Side-chain replacements in an antibody Fv directed at the toxin RelE

A glutamate on a helix of the bacterial addiction module toxin RelE marked the point where both chains of the starting antibody Fv met their target. The site extended across several helices and a short strand, mixing charged side chains with tyrosines and aliphatic residues. Every structure and binding outcome described here was computed, and none was measured.

The target sequence was: MKVNFDIELLPEAVDFLEQLEEKAREKIYYNLRKSQFVNELFKKLNDFIWEFRTLHNNKAYRLFAFWDKTAAQKILVITTHGILKKTQKTPTKEIKKAEEIRRLYLEYKLQKNQQT

The starting design was: VH: EVQLVESGGGLVQPGGSLRLSCAASGFDLFKYYMNWVRQAPGKGLEWVGEIKNFAYSGTTHYAESVKGRFTISRDDSKNSLYLQMNSLKTEDTAVYYCARPAYRSGPSTGRYTGLDPWGQGTTVTVSS VL: DIVMTQTPLSLSVTPGQPASISCKSSQSLLHSNGKSRLNWVLQKPGQSPQRLIYEASNRDSGVPDRFSGSGSGTDFTLKISRVEAEDVGVYYCMQYYSPPTFGQGTKLEIK

Here is the predicted structure of the unmutated complex.
């Protein structure tokens, strides 16, 4: 079955997931896979930053992400890091962290593409 | 396809300095934490240190045997990793490898699975 | 540091016969994700190390099925069901639960 995009987890996102209890982690992975086929649980936060959403045992998990369309044949969603939300609103500092990771990521990708 | 190639090894006197390089190809180094591991002649493998990626501001961690003497750095624009070795001792004589953390990435698995691949190694000999 | 202890340190095996290597860790390697953070690594003569097994029992792509890893927590075993000439080298267990540490190595030779 063809997916709408591929997902890549940067090491900080992997570290976050590996600290979680098994059932929460499994549900997050299930929701990531579901988001590849349907536009559910994957929400745009601003011009560039998106989030994957998971609710498990009344705990709200978020994985921040952005689109990498730099490869002509492949659309990637890059997951920067995750949080367990303590409040109803996503902390601005976490969105800014994802934005800085995105900026640096794309800077390296564009610089590398020009060198080839 | 994925390759790590170390260089810069050689003969150096105790108290001297040497800088090793690790050239990465076939993958984007900037995404990865990276490790140095060494192997003394006829001995087993010993982890030397780690440098994290840009998302962790390149923080480093070292084995106690080298802390304060060795410095790991990276230049992601050149896809290269470095090990600066100062105040060298005869017990630092070894083949030095760089090694990449492995992850099973994707929508159903994103977990750290150890070190893969390993580089070819470069030999450092510390001798009077 | 987590101390890794391998036994035996040396094996001499007739081709076609089985081999077994034990690895014990000073602390549990069982991660909260339910997997034990252990690699088995082979260093063939004159070559760099190469990973064979991750998570104690998962073979890497291209590793023959005569290699099997087992165990969990603190006690691990690598088995080769039928040793071949290409299997010679030094086998290391490596934990990656914390900063990596290695067993002393087990040298496998053909009789």
């Amino acid at each position: 079955m063809k997916v709408n995009f591929d997902i890549e987890l940067l090491p900080e996102a992997v570290d976050f997931l590996e600290q979680l209890e098994e059932k929460a982690r499994e549900k997050i992975y299930y929701n990531l896979r579901k988001s590849q086929f349907v536009n559910e649980l994957f929400k745009k936060l601003n011009d560039f930053i998106w989030e994957f959403r998971t609710l498990h045992n009344n705990k709200a998990y978020r994985l921040f992400a952005f689109w990498d369309k730099t490869a002509a044949q492949k659309i990637l969603v890059i997951t920067t890091h995750g949080i367990l939300k303590k409040t109803q609103k996503t902390p601005t500092k976490e969105i800014k962290k994802a934005e800085e990771i995105r900026r640096l990521y794309l800077e390296y990708k564009l610089q590398k593409n020009q060198q080839t | 396809e994925v390759q790590l190639v170390e260089s810069g090894g050689g003969l150096v006197q105790p108290g001297g300095s040497l800088r090793l390089s690790c050239a990465a190809s076939g993958f984007d180094l900037f995404k990865y934490y990276m490790n140095w591991v060494r192997q003394a002649p006829g001995k087993g493998l010993e982890w030397v240190g780690e440098i994290k990626n840009f998302a962790y501001s390149g923080t480093t961690h070292y084995a106690e045997s080298v802390k304060g003497r060795f410095t790991i750095s990276r230049d992601d624009s050149k896809n290269s990793l470095y090990l600066q070795m100062n105040s060298l001792k005869t017990e630092d004589t070894a083949v030095y490898y760089c090694a990449r953390p492995a992850y099973r990435s994707g929508p159903s698995t994103g977990r750290y699975t150890g070190l893969d691949p390993w580089g070819q190694g470069t030999t450092v000999t510390v001798s009077s | 540091d987590i101390v890794m202890t391998q036994t035996p340190l040396s094996l001499s095996v007739t081709p076609g016969q089985p081999a077994s290597i034990s690895c014990k860790s000073s602390q549990s390697l069982l991660h909260s994700n339910g997997k034990s953070r252990l690699n088995w690594v082979l260093q063939k003569p004159g070559q760099s190390p190469q990973r064979l097994i991750y998570e104690a029992s998962n073979r890497d792509s291209g590793v023959p099925d005569r290699f099997s890893g087992s165990g969990s927590g603190t006690d691990f075993t690598l088995k080769i069901s039928r040793v071949e000439a290409e299997d010679v080298g030094v086998y290391y267990c490596m934990q990656y639960y914390s900063p990596p540490t290695f067993g002393q190595g087990t040298k496998l030779e053909i009789k």

Heavy- and light-chain residues carry the prefixes H: and L:, target residues carry none, and numbering is sequential along each chain. The glutamate was E18. Each trial modified the baseline, meaning the best design up to that point.

Trial 1 combined H:F30E with L:R37K. The CDR-H1 phenylalanine had rested on Y105 and Y108, and the CDR-L1 arginine had formed a salt bridge with E18. Of the two designs, the baseline was by far the better predicted binder. The variant could not be placed reliably; a carboxylate may have suited the tyrosine surface poorly, although the lysine could also have contributed.

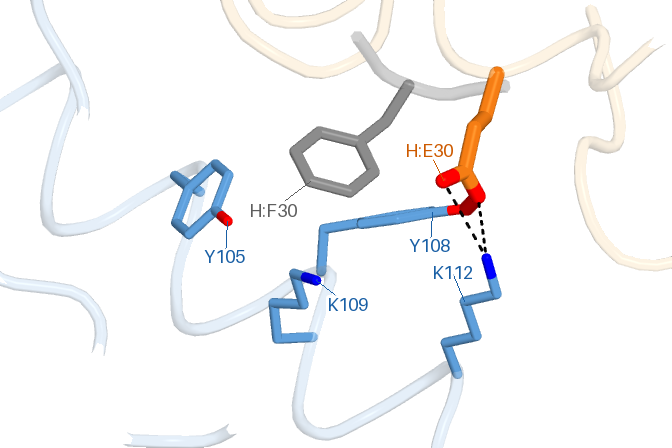
H:F30E beside Y105 and Y108, with the old side chain gray, the new one orange and target residues blue. Dashes in these pictures mark polar contacts in a single prediction; some don't hold up in repeat predictions, and the text doesn't count them.

Trial 2 introduced H:K31D and H:S108L. The lysine had paired with E8 and touched Y105 near the like-charged K109, while the CDR-H3 serine had grazed Y29 and R33. According to the model, the pair greatly decreased binding. No dependable pose emerged, but repulsion between the aspartate and E8 was a plausible cause.

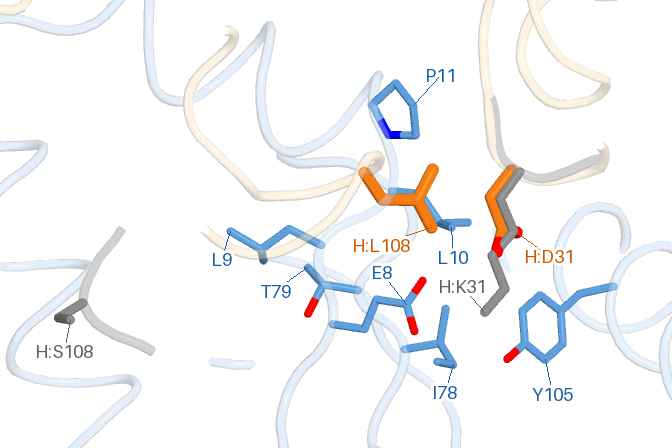
H:K31D and H:S108L laid onto the earlier pose, with E8, L10, P11 and Y105.

In trial 3, H:F30M replaced the ring against Y105 and Y108, and H:R111S replaced an arginine that brushed V14 and E18. The predicted effect on binding was strongly detrimental. The variant's position was uncertain; flexible methionine may have been a poor substitute for a flat ring.

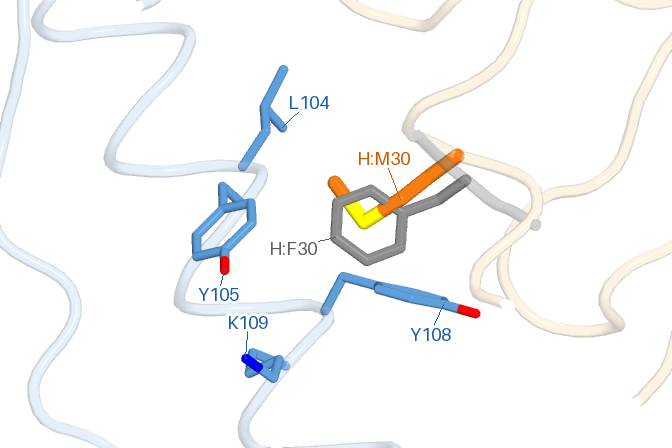
H:F30M beside L104, Y105, Y108 and K109.

Trial 4 paired H:F54V with H:P107S. The CDR-H2 phenylalanine had lain against I101, L104 and Y105, and the proline against R33 and Q36. Placed in the baseline, these replacements seemed highly unfavorable to modelled binding. The contacts were unresolved, but valine may have underfilled the hydrophobic patch, and serine may have loosened CDR-H3.

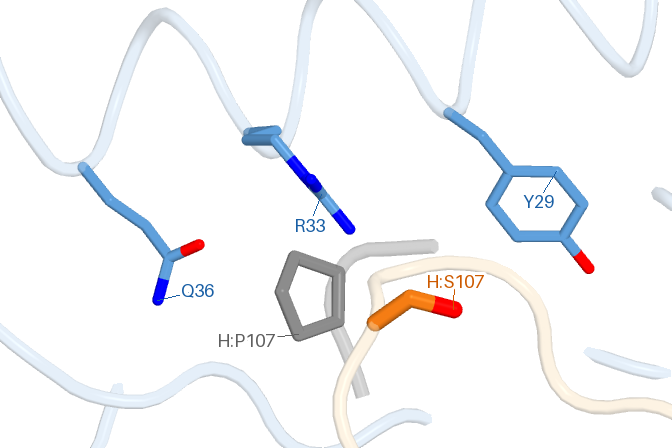
H:P107S laid onto the earlier pose, near Y29, R33 and Q36.

Trial 5 tested H:Y103L and H:Y112D. The first tyrosine had covered P11 and V14, and the second had hydrogen-bonded to E18 through its backbone. The variant was expected to bind less strongly. Its pose was doubtful, leaving a lost aromatic face and an acid near E18 as tentative explanations.

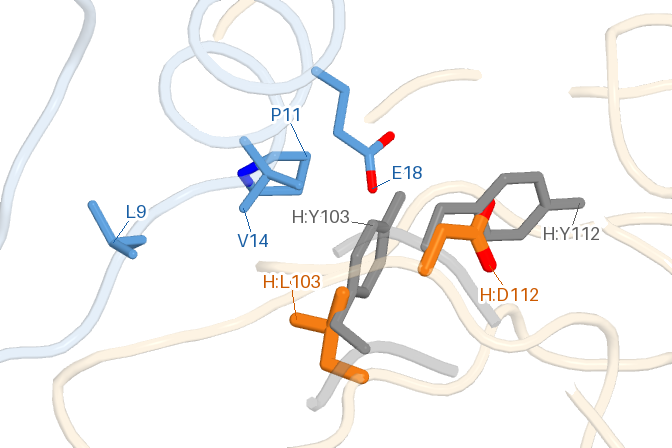
H:Y103L and H:Y112D near P11, V14 and E18.

Trial 6 made H:K31I and H:S108R, replacing the lysine paired with E8 and the serine near Y29 and R33. Between baseline and variant, the better predicted binder was the variant, which became the baseline. H:I31 packed against P11, and H:R108 lay along R33 despite their like charges. Added nonpolar contact and relief of repulsion from K109 may have outweighed the lost salt bridge.

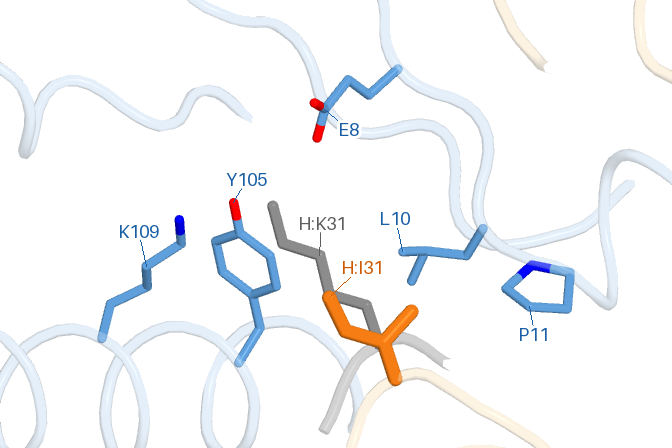
H:K31I among E8, P11, Y105 and K109.

Trial 7 applied H:F30W at the contact with Y105 and Y108, and H:I31V at the contact with P11. The structural model indicated a large decrease in binding. It gave no trustworthy pose, though the result suggested that side-chain size mattered at one or both positions.

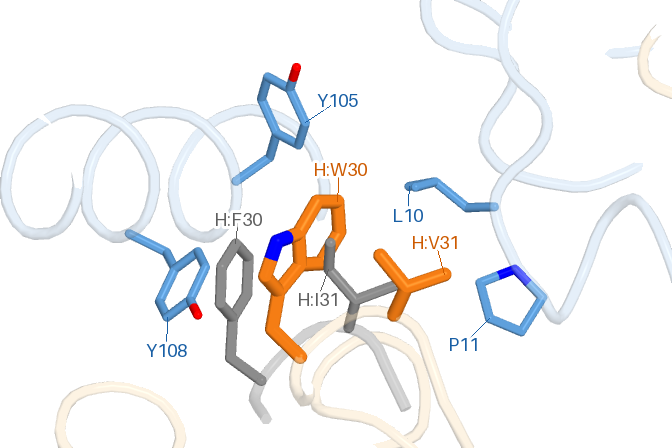
H:F30W and H:I31V near L10, P11, Y105 and Y108.

In trial 8, H:F30Y added a hydroxyl to the ring facing Y105 and Y108, and H:R108W replaced the arginine alongside R33. The computed effect on binding was severely detrimental, and the geometry remained unsettled. Every variant lacking H:F30 had fared much worse, suggesting a close fit for phenylalanine, although each carried a second replacement.

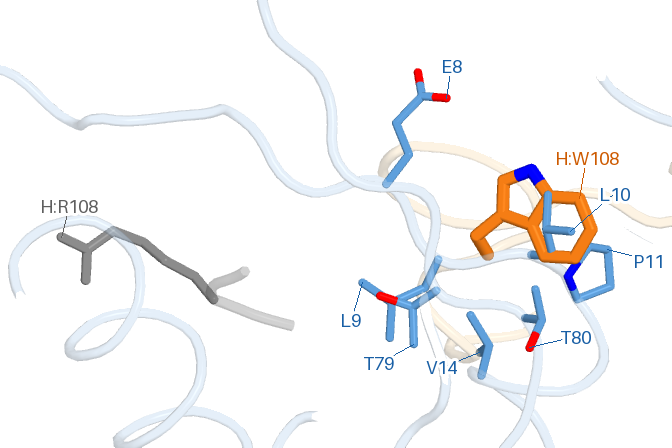
H:R108W laid onto the earlier pose, with E8, L9, P11 and V14.

Trial 9 combined H:I31F, H:Y33H, H:P107G and H:T109G. The isoleucine and tyrosine had touched P11, the latter also hydrogen-bonding to D15; the proline had met I7, R33 and Q36, and the threonine had skimmed Y29. In the baseline, this set appeared very unfavorable to predicted binding. H:F31 turned to Y105 and Y108, H:H33 kept only P11, and the glycines made little contact. H:A55 lost I101 and H:Y103 lost P11, suggesting that the bulkier ring or looser loop had shifted the interface.

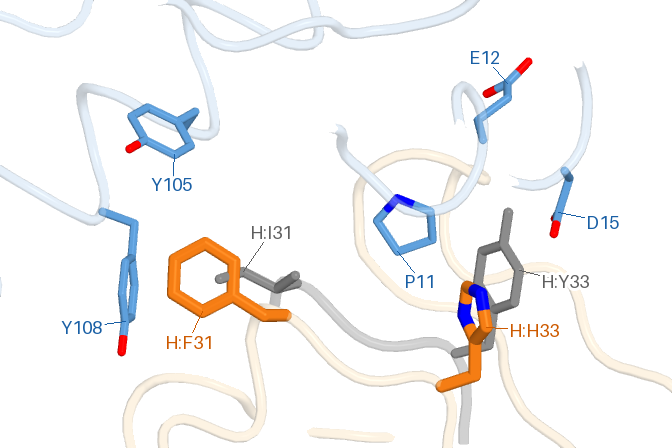
H:I31F and H:Y33H near P11, D15, Y105 and Y108.

Trial 10 comprised H:I31F, H:Y33N, H:R108W and L:N33Q. The outgoing heavy-chain residues had contacted P11, D15 and R33, and L:N33 had hydrogen-bonded to E18. The variant was predicted to bind far less strongly. H:F31 met L10 and Y105, H:W108 reached I7, Y29 and Q36, and L:Q33 touched R25. However, H:N33 made no lasting contact and H:Y103 left P11 and V14, so uncovering that helix probably cost more than the new packing returned.

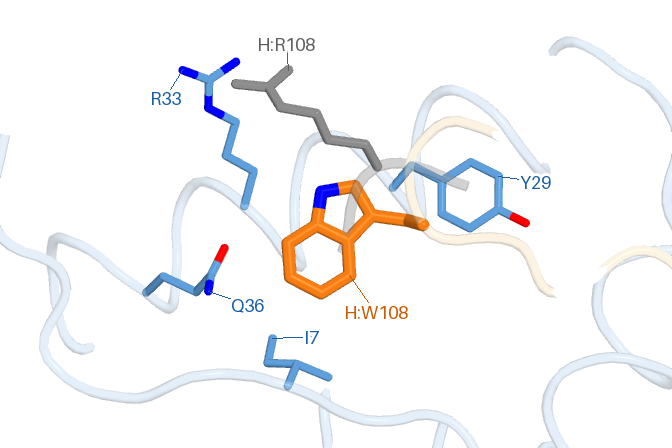
H:R108W beside I7, Y29, R33 and Q36.

Trial 11 brought together H:Y33N, H:P101R, H:P107G and H:R108T. The tyrosine had engaged P11 and D15, H:P107 and H:R108 had covered the surface around R33, and H:P101 had lacked a stable partner. Of the two, the baseline was the better binder in the prediction. H:T108 packed against L32 and R33, but the other new residues offered little, and H:F54 lost Y105. Reduced packing was the likely cost.

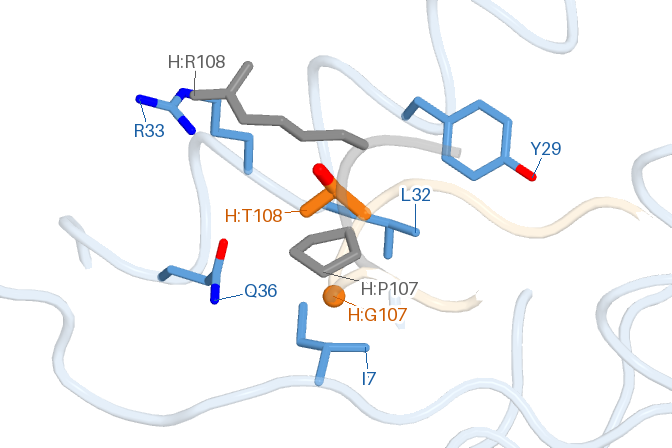
H:P107G and H:R108T near I7, L32, R33 and Q36.

Trial 12 used H:R108G and H:Y112D, changing the side chain against R33 and the residue whose backbone bonded to E18. According to the model, binding decreased. H:G108 only grazed Y29, H:D112 brushed V14 and E18 without the hydrogen bond, and H:P107 lost I7 and Q36. As in trial 5, an acid near E18 may have been repelled.

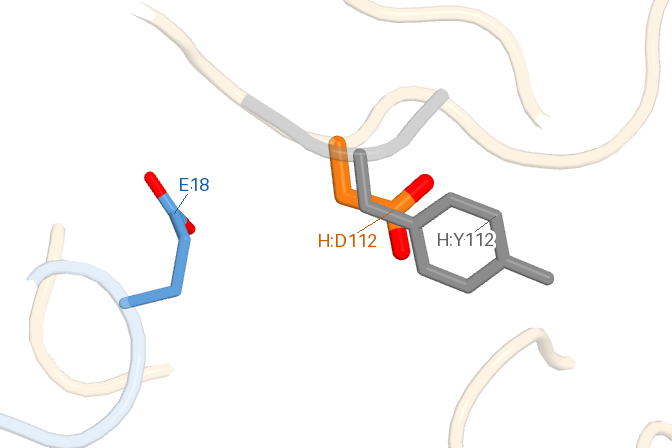
H:Y112D beside E18.

Trial 13 introduced H:A55V and H:T109F, where alanine had touched I101 and threonine had scarcely reached Y29. The predicted effect on binding was favorable, and both were carried forward. H:V55 contacted E12 as well as I101, while H:F109 settled among I7, L9, Y29, L32, R33 and Q36. H:R108 gained a salt bridge with E26, although H:P107 gave up I7 and Q36. The ring appeared to fill a largely hydrophobic hollow between strand and helix, but its contribution was not separated from the valine's.

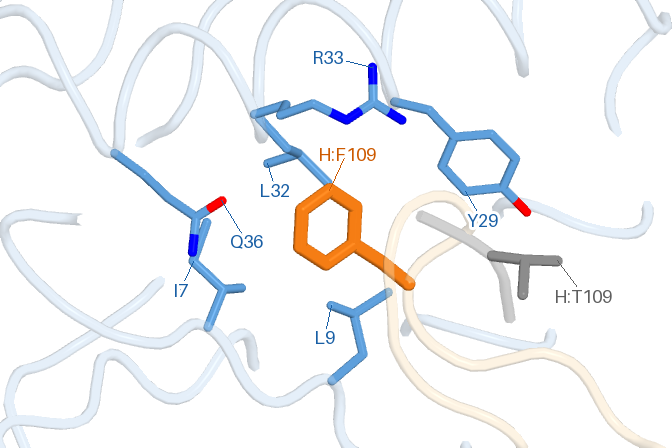
H:T109F among I7, L9, Y29, L32, R33 and Q36.

In trial 14, H:V55H replaced the valine on E12 and I101, and H:F109N replaced the ring in that hollow. Together they seemed unfavorable to modelled binding. H:H55 added a hydrogen bond to E12 and contact with K97, whereas H:N109 merely skimmed Y29 and the E26 salt bridge disappeared. Emptying the hollow probably outweighed the histidine's gains.

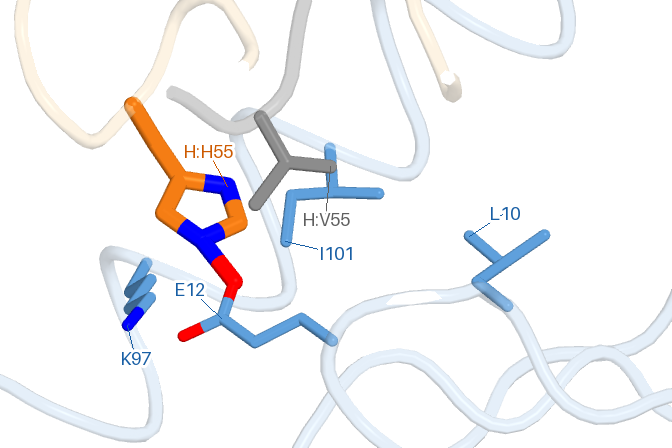
H:V55H near E12, K97 and I101.

Trial 15 combined H:Y33H, H:Y56R, H:P107G and L:K35R. H:Y33 had engaged P11 and D15, H:Y56 had leaned on E12, the proline backbone had bonded to R33, and the lysine had made no consistent contact. The variant was expected to bind more strongly and became the baseline. H:R56 formed a salt bridge with E12, the other new residues made little or no contact, and L:N33 gained hydrogen bonds to E18 and R25. Charge pairing was a plausible explanation, since H:Y33H and H:P107G had also appeared in poorer variants, but no replacement was isolated.

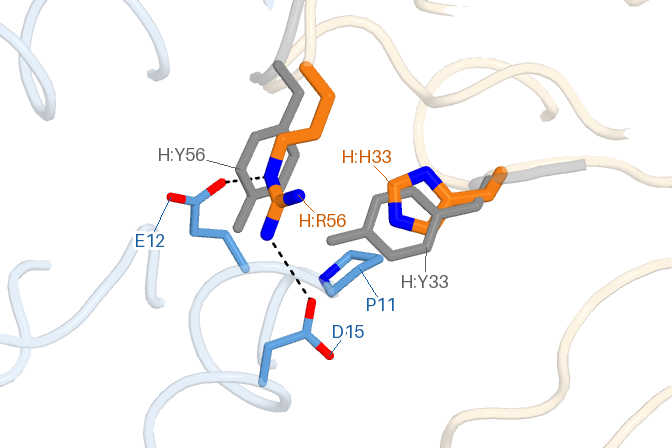
H:Y33H and H:Y56R beside P11, E12 and D15.

Trial 16 tested H:F27I, H:D28Y, H:R108Y and H:R111V. The aspartate had formed salt bridges with K109 and K112, while the other three had touched the target only lightly. Of the two designs, the baseline was predicted to be much the better binder. H:Y28 lay on Y105, Y108 and K109 and bonded to the K109 backbone, H:Y108 met R33 and Q36, and the two aliphatic residues added little. This packing apparently failed to repay the lost salt bridges and the separation of H:F54 from Y105.

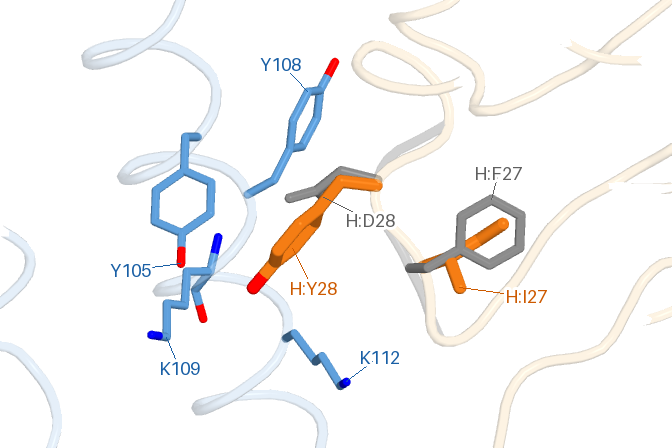
H:D28Y and H:F27I near Y105, Y108, K109 and K112, with the old binder laid onto the new pose.

The best design overall came from trial 15 and was predicted to bind far better than the start. It carried H:K31I, H:Y33H, H:A55V, H:Y56R, H:P107G, H:S108R, H:T109F and L:K35R, and its interface was modelled with confidence.

Its sequence was: VH: EVQLVESGGGLVQPGGSLRLSCAASGFDLFIYHMNWVRQAPGKGLEWVGEIKNFVRSGTTHYAESVKGRFTISRDDSKNSLYLQMNSLKTEDTAVYYCARPAYRSGGRFGRYTGLDPWGQGTTVTVSS VL: DIVMTQTPLSLSVTPGQPASISCKSSQSLLHSNGRSRLNWVLQKPGQSPQRLIYEASNRDSGVPDRFSGSGSGTDFTLKISRVEAEDVGVYYCMQYYSPPTFGQGTKLEIK

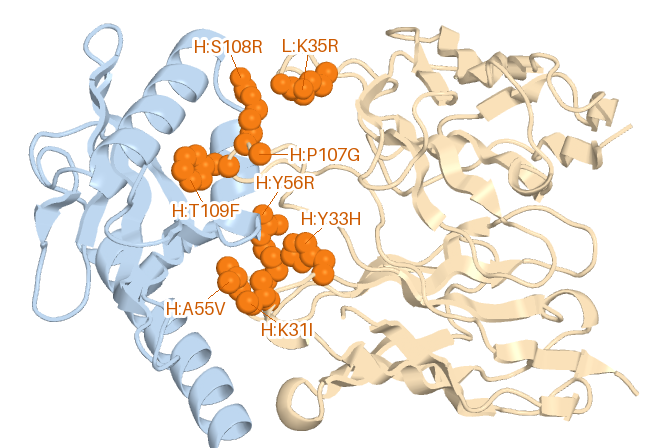
The final complex, with the target pale blue, the binder pale orange and side chains differing from the start as orange spheres.

With the caution that replacements were always tested in groups, the predictions favored phenylalanines on the hydrophobic surfaces: H:F30 and H:F54 along the helix bearing Y105 and Y108, and H:F109 between I7, L9, Y29 and L32. They also favored the aromatic H:Y103 over P11 and V14, and branched aliphatic residues at H:31 and H:55. Complementary charges bordered this packing, with H:D28 facing K109 and K112, and H:R104, H:R56 and L:R37 facing E8, E12 and E18, respectively. The predictions disfavored variants that placed acids near E8 or E18, altered the three phenylalanines, put a ring at H:31, or traded the H:D28 salt bridges for bulk.